The starting design is a 77-residue minibinder that lies against a largely helical face of its target, a bacterial PIN domain-containing protein.

Target sequence: MKGLLVDSNVILDIFLDDPNWADWSESALANYSDHTTLYINTIIYTEVSVGFKKIEELESALHKGGFQMLEIPKEALFLAGKAYFKYKRGKGIKKSPLPDFYIGAQAAVLDLDLITRDEGRYRTYFPTVRMICPE

Starting binder sequence: LLELFIKDQSKTDDPGDKALLKKFKRYASQVKKIFAENNGEITFAELLKKVKENVPDDDEDDVEDFAHMIMIMMLAN

Backbone model:
């Protein structure tokens, strides 16, 4: 069984009880959590942390959710750098996509599935990553 | 990791790729110099501040992205 890398938007939907997406995000994670390890990385951790005032509350919520921290390997750091150079050669956008490149590259290098609400962030630069996303 | 990335990106003949790499190398040179001046012990926030002082007219988002990538690749050795 492959592991599942869980993008921050899915986690935040649940933690903040998003009125539009909490049900989808909860159901999607529930379908996989009994049979698949749920991973996050330091980028995702940081993005999720903005929803909490105390680290103890963040750590408790992540523990209850069964999320495990997974290091981003050197190969994924290298691949993220290459994706960033392709982005800079094309068209610049107003918001830096660099955090997304670290997430997408980790999924690609470690052969993880990626669950996210926003597949468009990853499709262009990481087309081989299998994504779980809303229809 | 940094040196491997630079070597890999050097394998192009495309002028636009070369220009981007030249810019990246300029930032890498500054980051290396700052690390050496601080005995390899500096936070990203302090590093970013020093790089911004050297290139005050550059796009702040570009400076932050390049400095972050370079620091991560240097420390991943």
């Amino acid at each position: 069984m492959k592991g599942l890398l869980v993008d921050s938007n899915v986690i935040l939907d649940i933690f903040l009880d998003d009125p539009n997406w909490a049900d989808w995000s909860e159901s999607a994670l529930a379908n996989y959590s009994d049979h698949t390890t749920l991973y996050i990385n330091t980028i995702i951790y940081t993005e999720v942390s903005v929803g909490f005032k105390k680290i103890e509350e963040l750590e408790s919520a992540l523990h209850k959710g069964g999320f495990q921290m997974l290091e981003i390997p050197k190969e994924a750091l290298f691949l993220a750098g290459k994706a960033y150079f392709k982005y800079k050669r094309g068209k610049g956008i107003k918001k830096s996509p660099l955090p997304d490149f670290y997430i997408g590259a980790q999924a690609a290098v470690l052969d993880l599935d990626l669950i996210t609400r926003d597949e468009g962030r990853y499709r262009t630069y990481f087309p081989t990553v299998r994504m779980i996303c809303p229809e | 990791l940094l040196e491997l990335f630079i070597k890999d990106q050097s394998k192009t003949d495309d002028p636009g790729d070369k220009a981007l790499l030249k810019k990246f190398k300029r930032y890498a040179s500054q980051v290396k110099k700052i690390f050496a001046e601080n005995n390899g012990e500096i936070t990203f926030a302090e590093l970013l501040k020093k790089v911004k002082e050297n290139v005050p007219d550059d796009d702040e988002d570009d400076v932050e992205d390049f400095a972050h990538m370079i620091m991560i690749m240097m420390l991943a050795n």

The binder's Phe5, in helix 1, covers the target's Phe78, Gly81, Lys82 and Phe85. Binder residues Leu20 and Phe24 in helix 2 and Met69 in helix 4 also gather around that Phe85, while helix 4 extends across target Tyr84, Leu98 and Tyr102. Binder aspartates form salt bridges with target Lys82, Lys88 and Arg89, and both chain ends rest near target Lys74 and Leu77.

All structures here are computer models, and the binding outcomes drawn from them are predictions rather than measurements. Each variant is made from, and compared with, the best design so far, called the template.

The first variant, D65N in helix 4, scores above the starting design and becomes the template. Asn65 keeps the hydrogen bond to target Tyr84 and the contact with Leu98, but gives up the bond to Ser96. The binder's Phe66 now also reaches target Phe85. A neutral amide may be easier than a charged carboxylate to bury beside these largely nonpolar side chains.

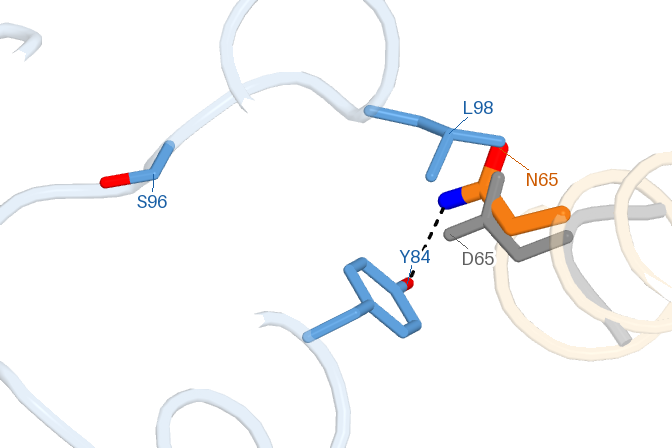
D65N beside target Tyr84, Ser96 and Leu98, with the old side chain gray, the new one orange and target residues blue. The close-ups each come from a single predicted structure, whose polar contacts are dashed; the discussion ignores those that don't recur across predictions.

With L1A+A76H, the modelled interface deteriorates sharply. Leu1 lies across target Lys74, Leu77 and Phe78, whereas alanine only grazes Phe78. Near the other terminus, His76 meets target Leu77 instead of Lys74. Lost hydrophobic cover is a plausible cause, though either change could contribute.

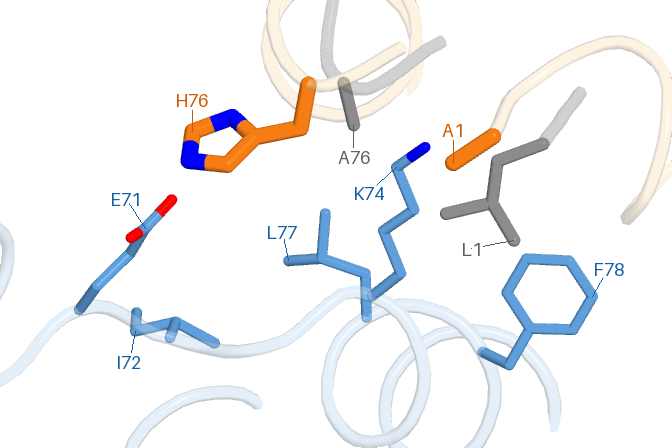
L1A+A76H with target Lys74, Leu77 and Phe78.

L4F+G16S scores below the template. Phe4 makes fuller contact with target Phe78 than leucine does, but in helix 2 Ser16 loses glycine's faint touch on target Arg89, and the binder's Leu20 also parts from that arginine. The added aromatic contact may not offset this rearrangement.

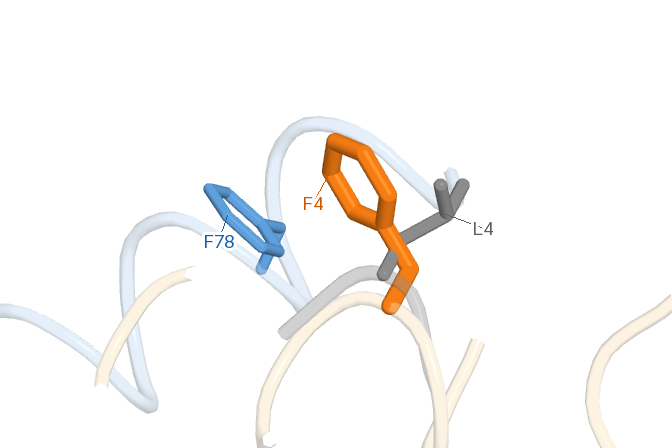
L4F next to target Phe78.

F5M causes a large deterioration in the modelled interface. Methionine reaches the same target residues as Phe5, namely Phe78, Gly81, Lys82 and Phe85, so the contacts alone do not explain it. A flat, rigid ring probably fills the space over the small glycine better than a flexible chain.

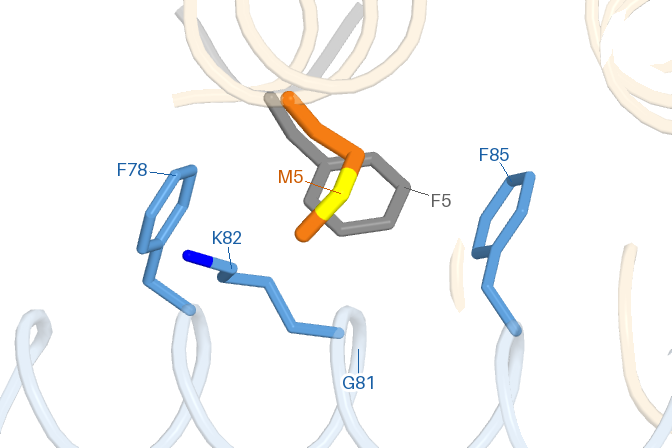
F5M among target Phe78, Gly81, Lys82 and Phe85.

For D8E+H68Q, the modelled interface improves, and both changes are carried forward. The longer Glu8 preserves the contact with target Phe78 and the salt bridge to Lys82. Gln68 settles against target Leu98, which histidine only brushes, and the binder's Asp61 gains a salt bridge to target Lys95. A closer fit along helix 4 may help, but neither change is tested alone.

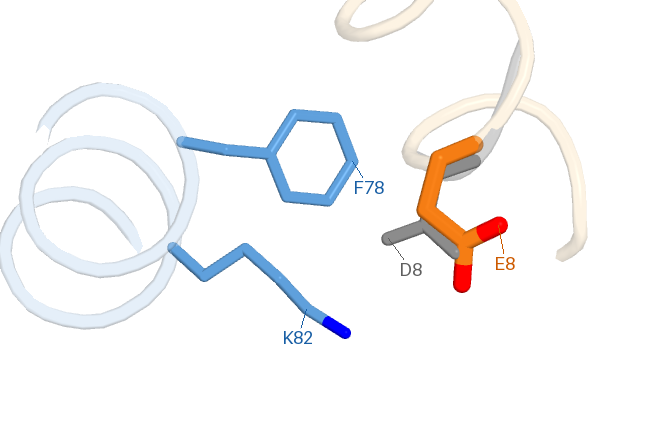
D8E with target Phe78 and Lys82.

M71F scores about level with the template and is not retained. Neither side chain makes lasting contact with the target, which is consistent with the neutral result.

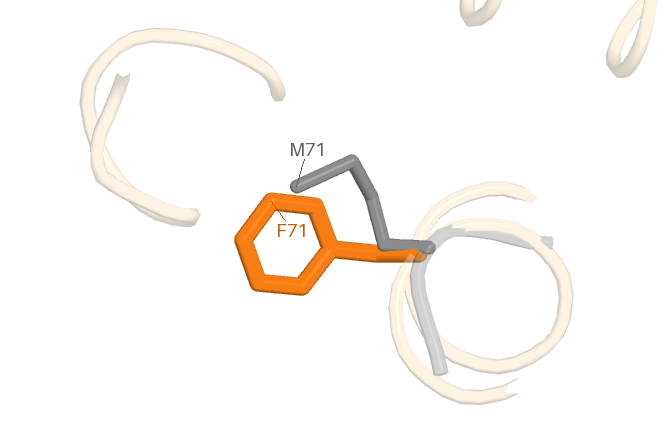
M71F, with no target residue near enough to be drawn.

The variant Q9M+I70F falls far below the template. Met9 leans on target Phe85 just as glutamine does, and position 70 stays clear of the target with either residue. The contacts offer no clear explanation, although the bulkier Phe70 might disturb the binder's own packing.

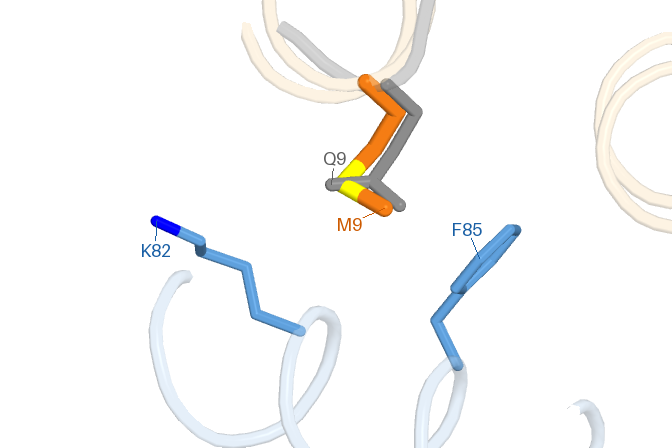
Q9M near target Lys82 and Phe85.

V55N+I72M improves the modelled interface and becomes the new template. Loop position 55 has no persistent target contact before or after. Met72 keeps isoleucine's contact with target Tyr102 but leaves Leu77, while the binder's Leu1 picks up target Lys74. Methionine's flexibility may ease the fit at this end, though an indirect effect of Asn55 is also possible.

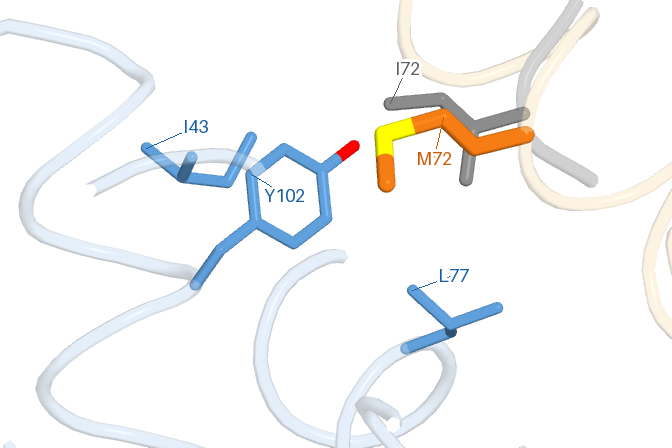
I72M with target Ile43, Leu77 and Tyr102.

D62Q scores below this template. Asp62 in helix 4 forms a salt bridge with target Lys88, which the neutral glutamine scarcely reaches. Removing an acid here has the opposite result to D65N, presumably because this one has a positive partner.

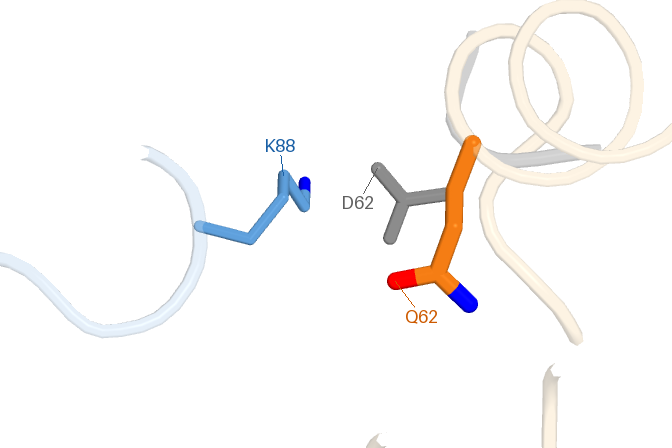
D62Q opposite target Lys88.

Under L1E+E8S, the modelled interface deteriorates greatly. Glu1 abandons target Leu77 and Phe78 and only skims Lys74. Ser8 still meets target Phe78 but cannot form the salt bridge to Lys82. The binder's Leu21 and Ala76 also lose target Phe85 and Lys74, respectively. Both hydrophobic cover and charge pairing are removed, and their costs cannot be separated.

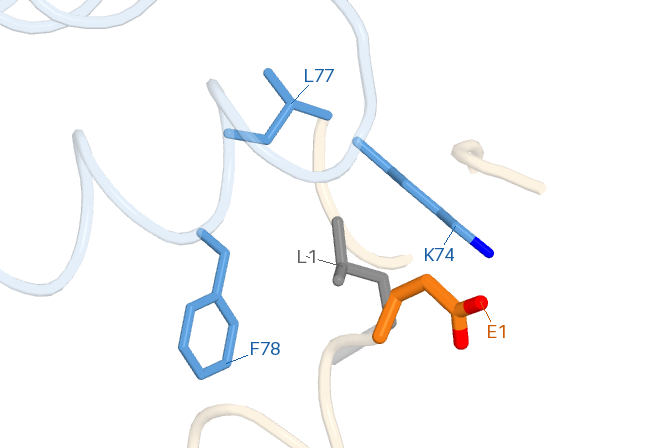
L1E beside target Lys74, Leu77 and Phe78.

The pair G16D+M72I scores below the template. Asp16 adds a salt bridge to target Arg89, and Ile72 recovers target Leu77, while the binder's Leu1 loses target Lys74. The binder's Asp14 and Asp17 already pair with that arginine, so another acid may add little. The return to isoleucine could also be responsible.

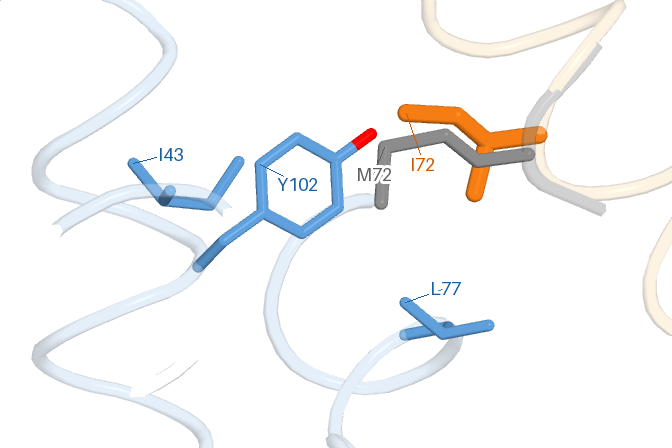
M72I with target Ile43, Leu77 and Tyr102.

With G16W, the modelled interface deteriorates. Tryptophan lies against target Arg89, which glycine hardly touches, but the binder's Leu20 loses that arginine and Leu21 loses target Phe85. Taken with the serine and aspartate variants, this suggests that a side chain here may alter how the start of helix 2 sits.

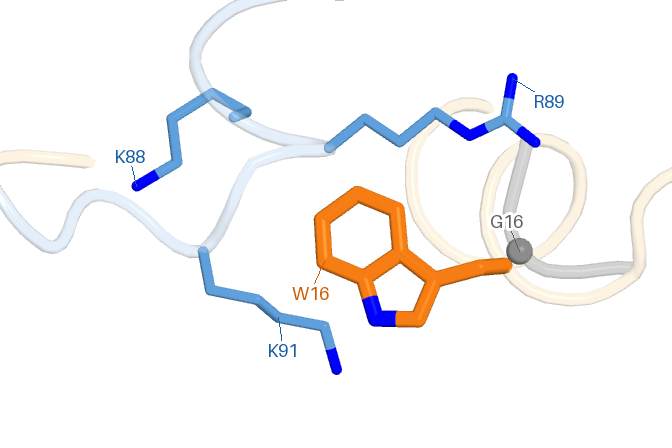
G16W near target Lys88, Arg89 and Lys91.

F5H+D14E scores far below the template. His5 retains target Phe78, Gly81 and Phe85 but not Lys82, and Glu14 loses aspartate's salt bridge to target Arg89, although the binder's Gln9 gains a hydrogen bond there. A smaller, more polar ring probably suits the hydrophobic patch poorly, and the lost charge pair may add to the cost.

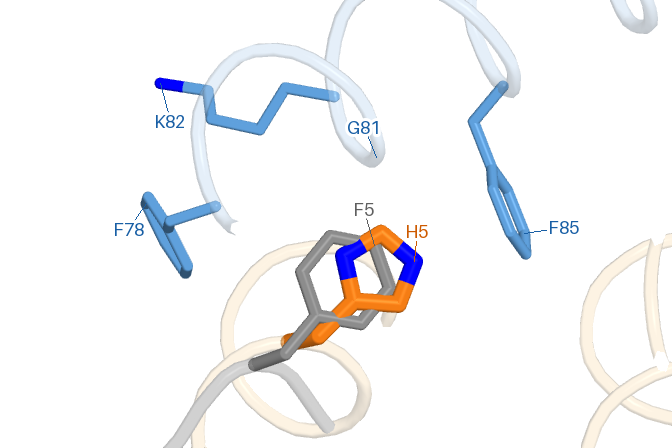
F5H among target Phe78, Gly81, Lys82 and Phe85.

A steep deterioration of the modelled interface follows N65Y+A76G. Tyr65 adds contact with target Pro97 but forfeits the hydrogen bond to Tyr84. Gly76 keeps only a light touch on the target, and the binder's Asn77 loses its backbone hydrogen bond to target Lys74, perhaps because glycine loosens the terminus. Either lost bond could matter.

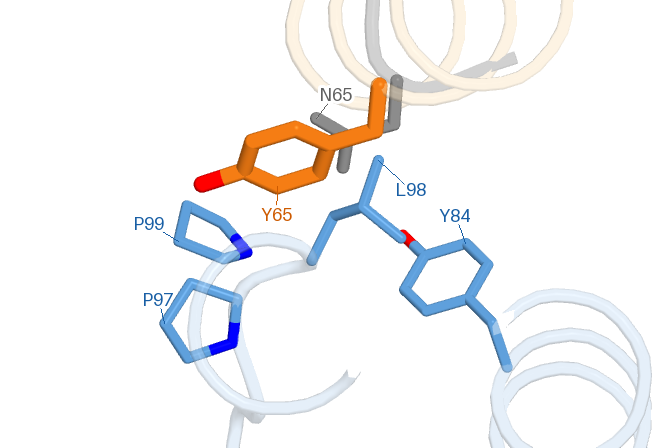
N65Y with target Tyr84, Pro97, Leu98 and Pro99.

F5E+D17Q lands far below the template. Glu5 forms a hydrogen bond to the backbone of target Lys82 but loses Phe85, leaving a carboxylate on a mostly nonpolar surface. Gln17 touches target Arg89 without the former salt bridge. As with methionine and histidine, the result fits a preference for phenylalanine at position 5, though only F5M isolates that position.

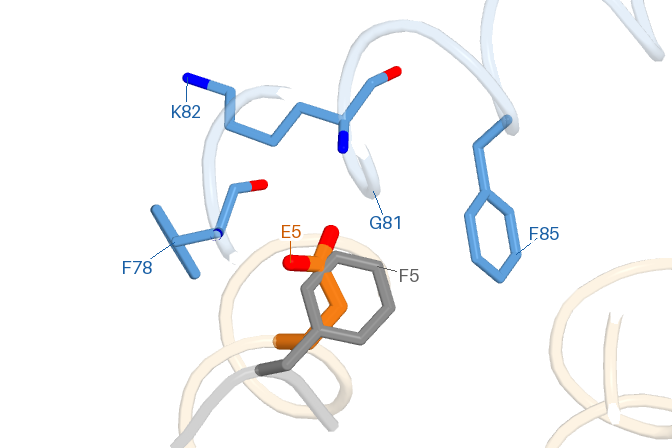
F5E among target Phe78, Gly81, Lys82 and Phe85.

With F24S+Q68Y, the modelled interface deteriorates markedly. Tyr68 extends beyond target Leu98 to Ile43 and Tyr102, but Ser24 almost loses the contact that phenylalanine makes with target Phe85. The binder's Leu21 also leaves Phe85, and its Met69 leaves target Gly81. Gains at the edge apparently cannot compensate for a looser hydrophobic centre.

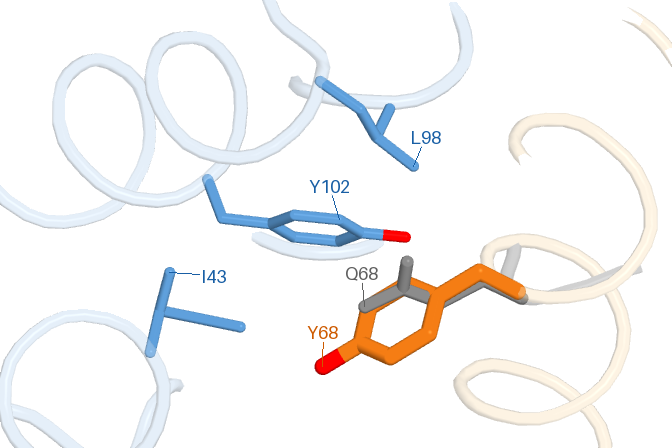
Q68Y with target Ile43, Leu98 and Tyr102.

G16N+F66R scores far below the template. The model gives no reliable placement for this binder, so its new contacts cannot be read. In the template, Phe66 rests against target Tyr84 and Phe85, and an arginine would bring positive charge to that aromatic patch, near Lys88. This may be disruptive, as may replacing the binder's Gly16.

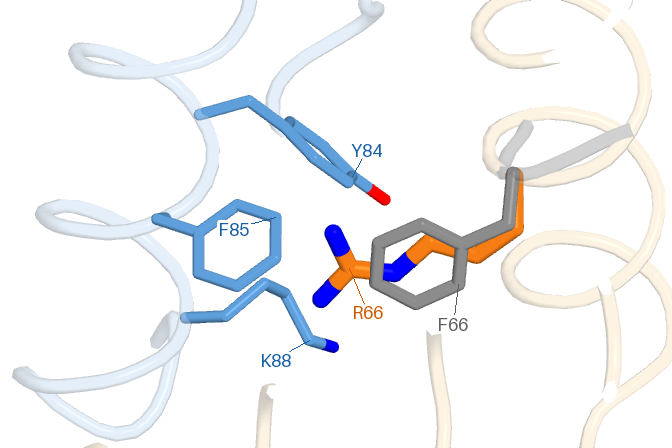
F66R near target Tyr84, Phe85 and Lys88.

The variant Q9S+D17E scores below the template. Ser9 trades contact with target Phe85 for a hydrogen bond to Lys82. Glu17 switches its salt bridge from target Arg89 to that same lysine, which the binder's Glu8 then loses. The changes seem to reshuffle polar partners while leaving Phe85 less covered.

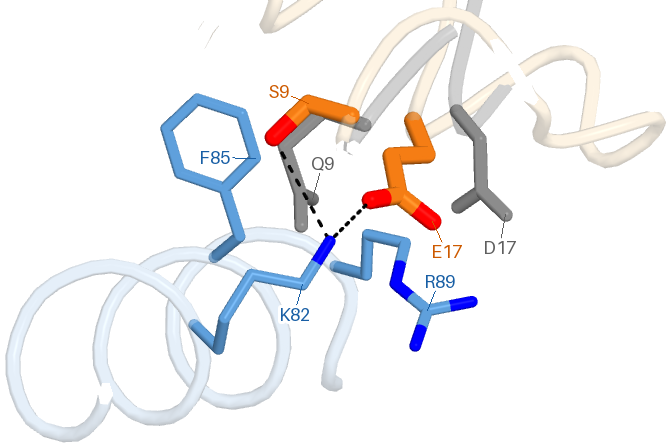
Q9S+D17E with target Lys82, Phe85 and Arg89.

The best design overall is therefore the template reached with V55N+I72M, carrying D8E+V55N+D65N+H68Q+I72M relative to the start. It scores far above the starting design, and its interface is predicted with confidence.

Final binder sequence: LLELFIKEQSKTDDPGDKALLKKFKRYASQVKKIFAENNGEITFAELLKKVKENNPDDDEDDVENFAQMIMMMMLAN

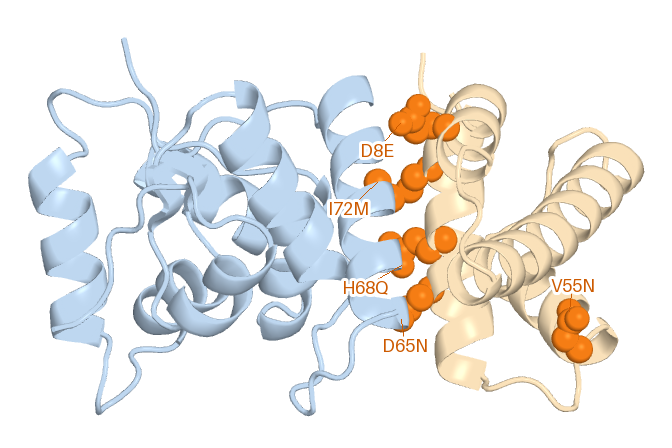
The final complex, with the target pale blue, the binder pale orange and side chains that differ from the start shown as orange spheres.

The predictions favor a binder that covers the target's hydrophobic stretch of Phe78, Gly81, Tyr84 and Phe85. Phenylalanine at binder position 5 has the most direct support, and Leu20, Leu21, Phe24, Phe66 and Met69 complete the cluster. Leu1 covers target Leu77 and Phe78, while Ala76 and the backbone of Asn77 meet target Lys74. Along helix 4, neutral asparagine at position 65 is preferred beside target Tyr84 and Leu98. Gln68 and Met72 also belong to the favored design, though each arrives with another change.

Around this centre, the models favor acids matched to the target's basic residues: binder Glu8 with Lys82, Asp62 with Lys88, and Asp14 and Asp17 with Arg89. They argue against smaller or more polar residues in the hydrophobic cluster, against neutralizing paired acids and against replacing the binder's Gly16. Extra contacts at the rim are not expected to strengthen binding when they come at the expense of the packing around target Phe85.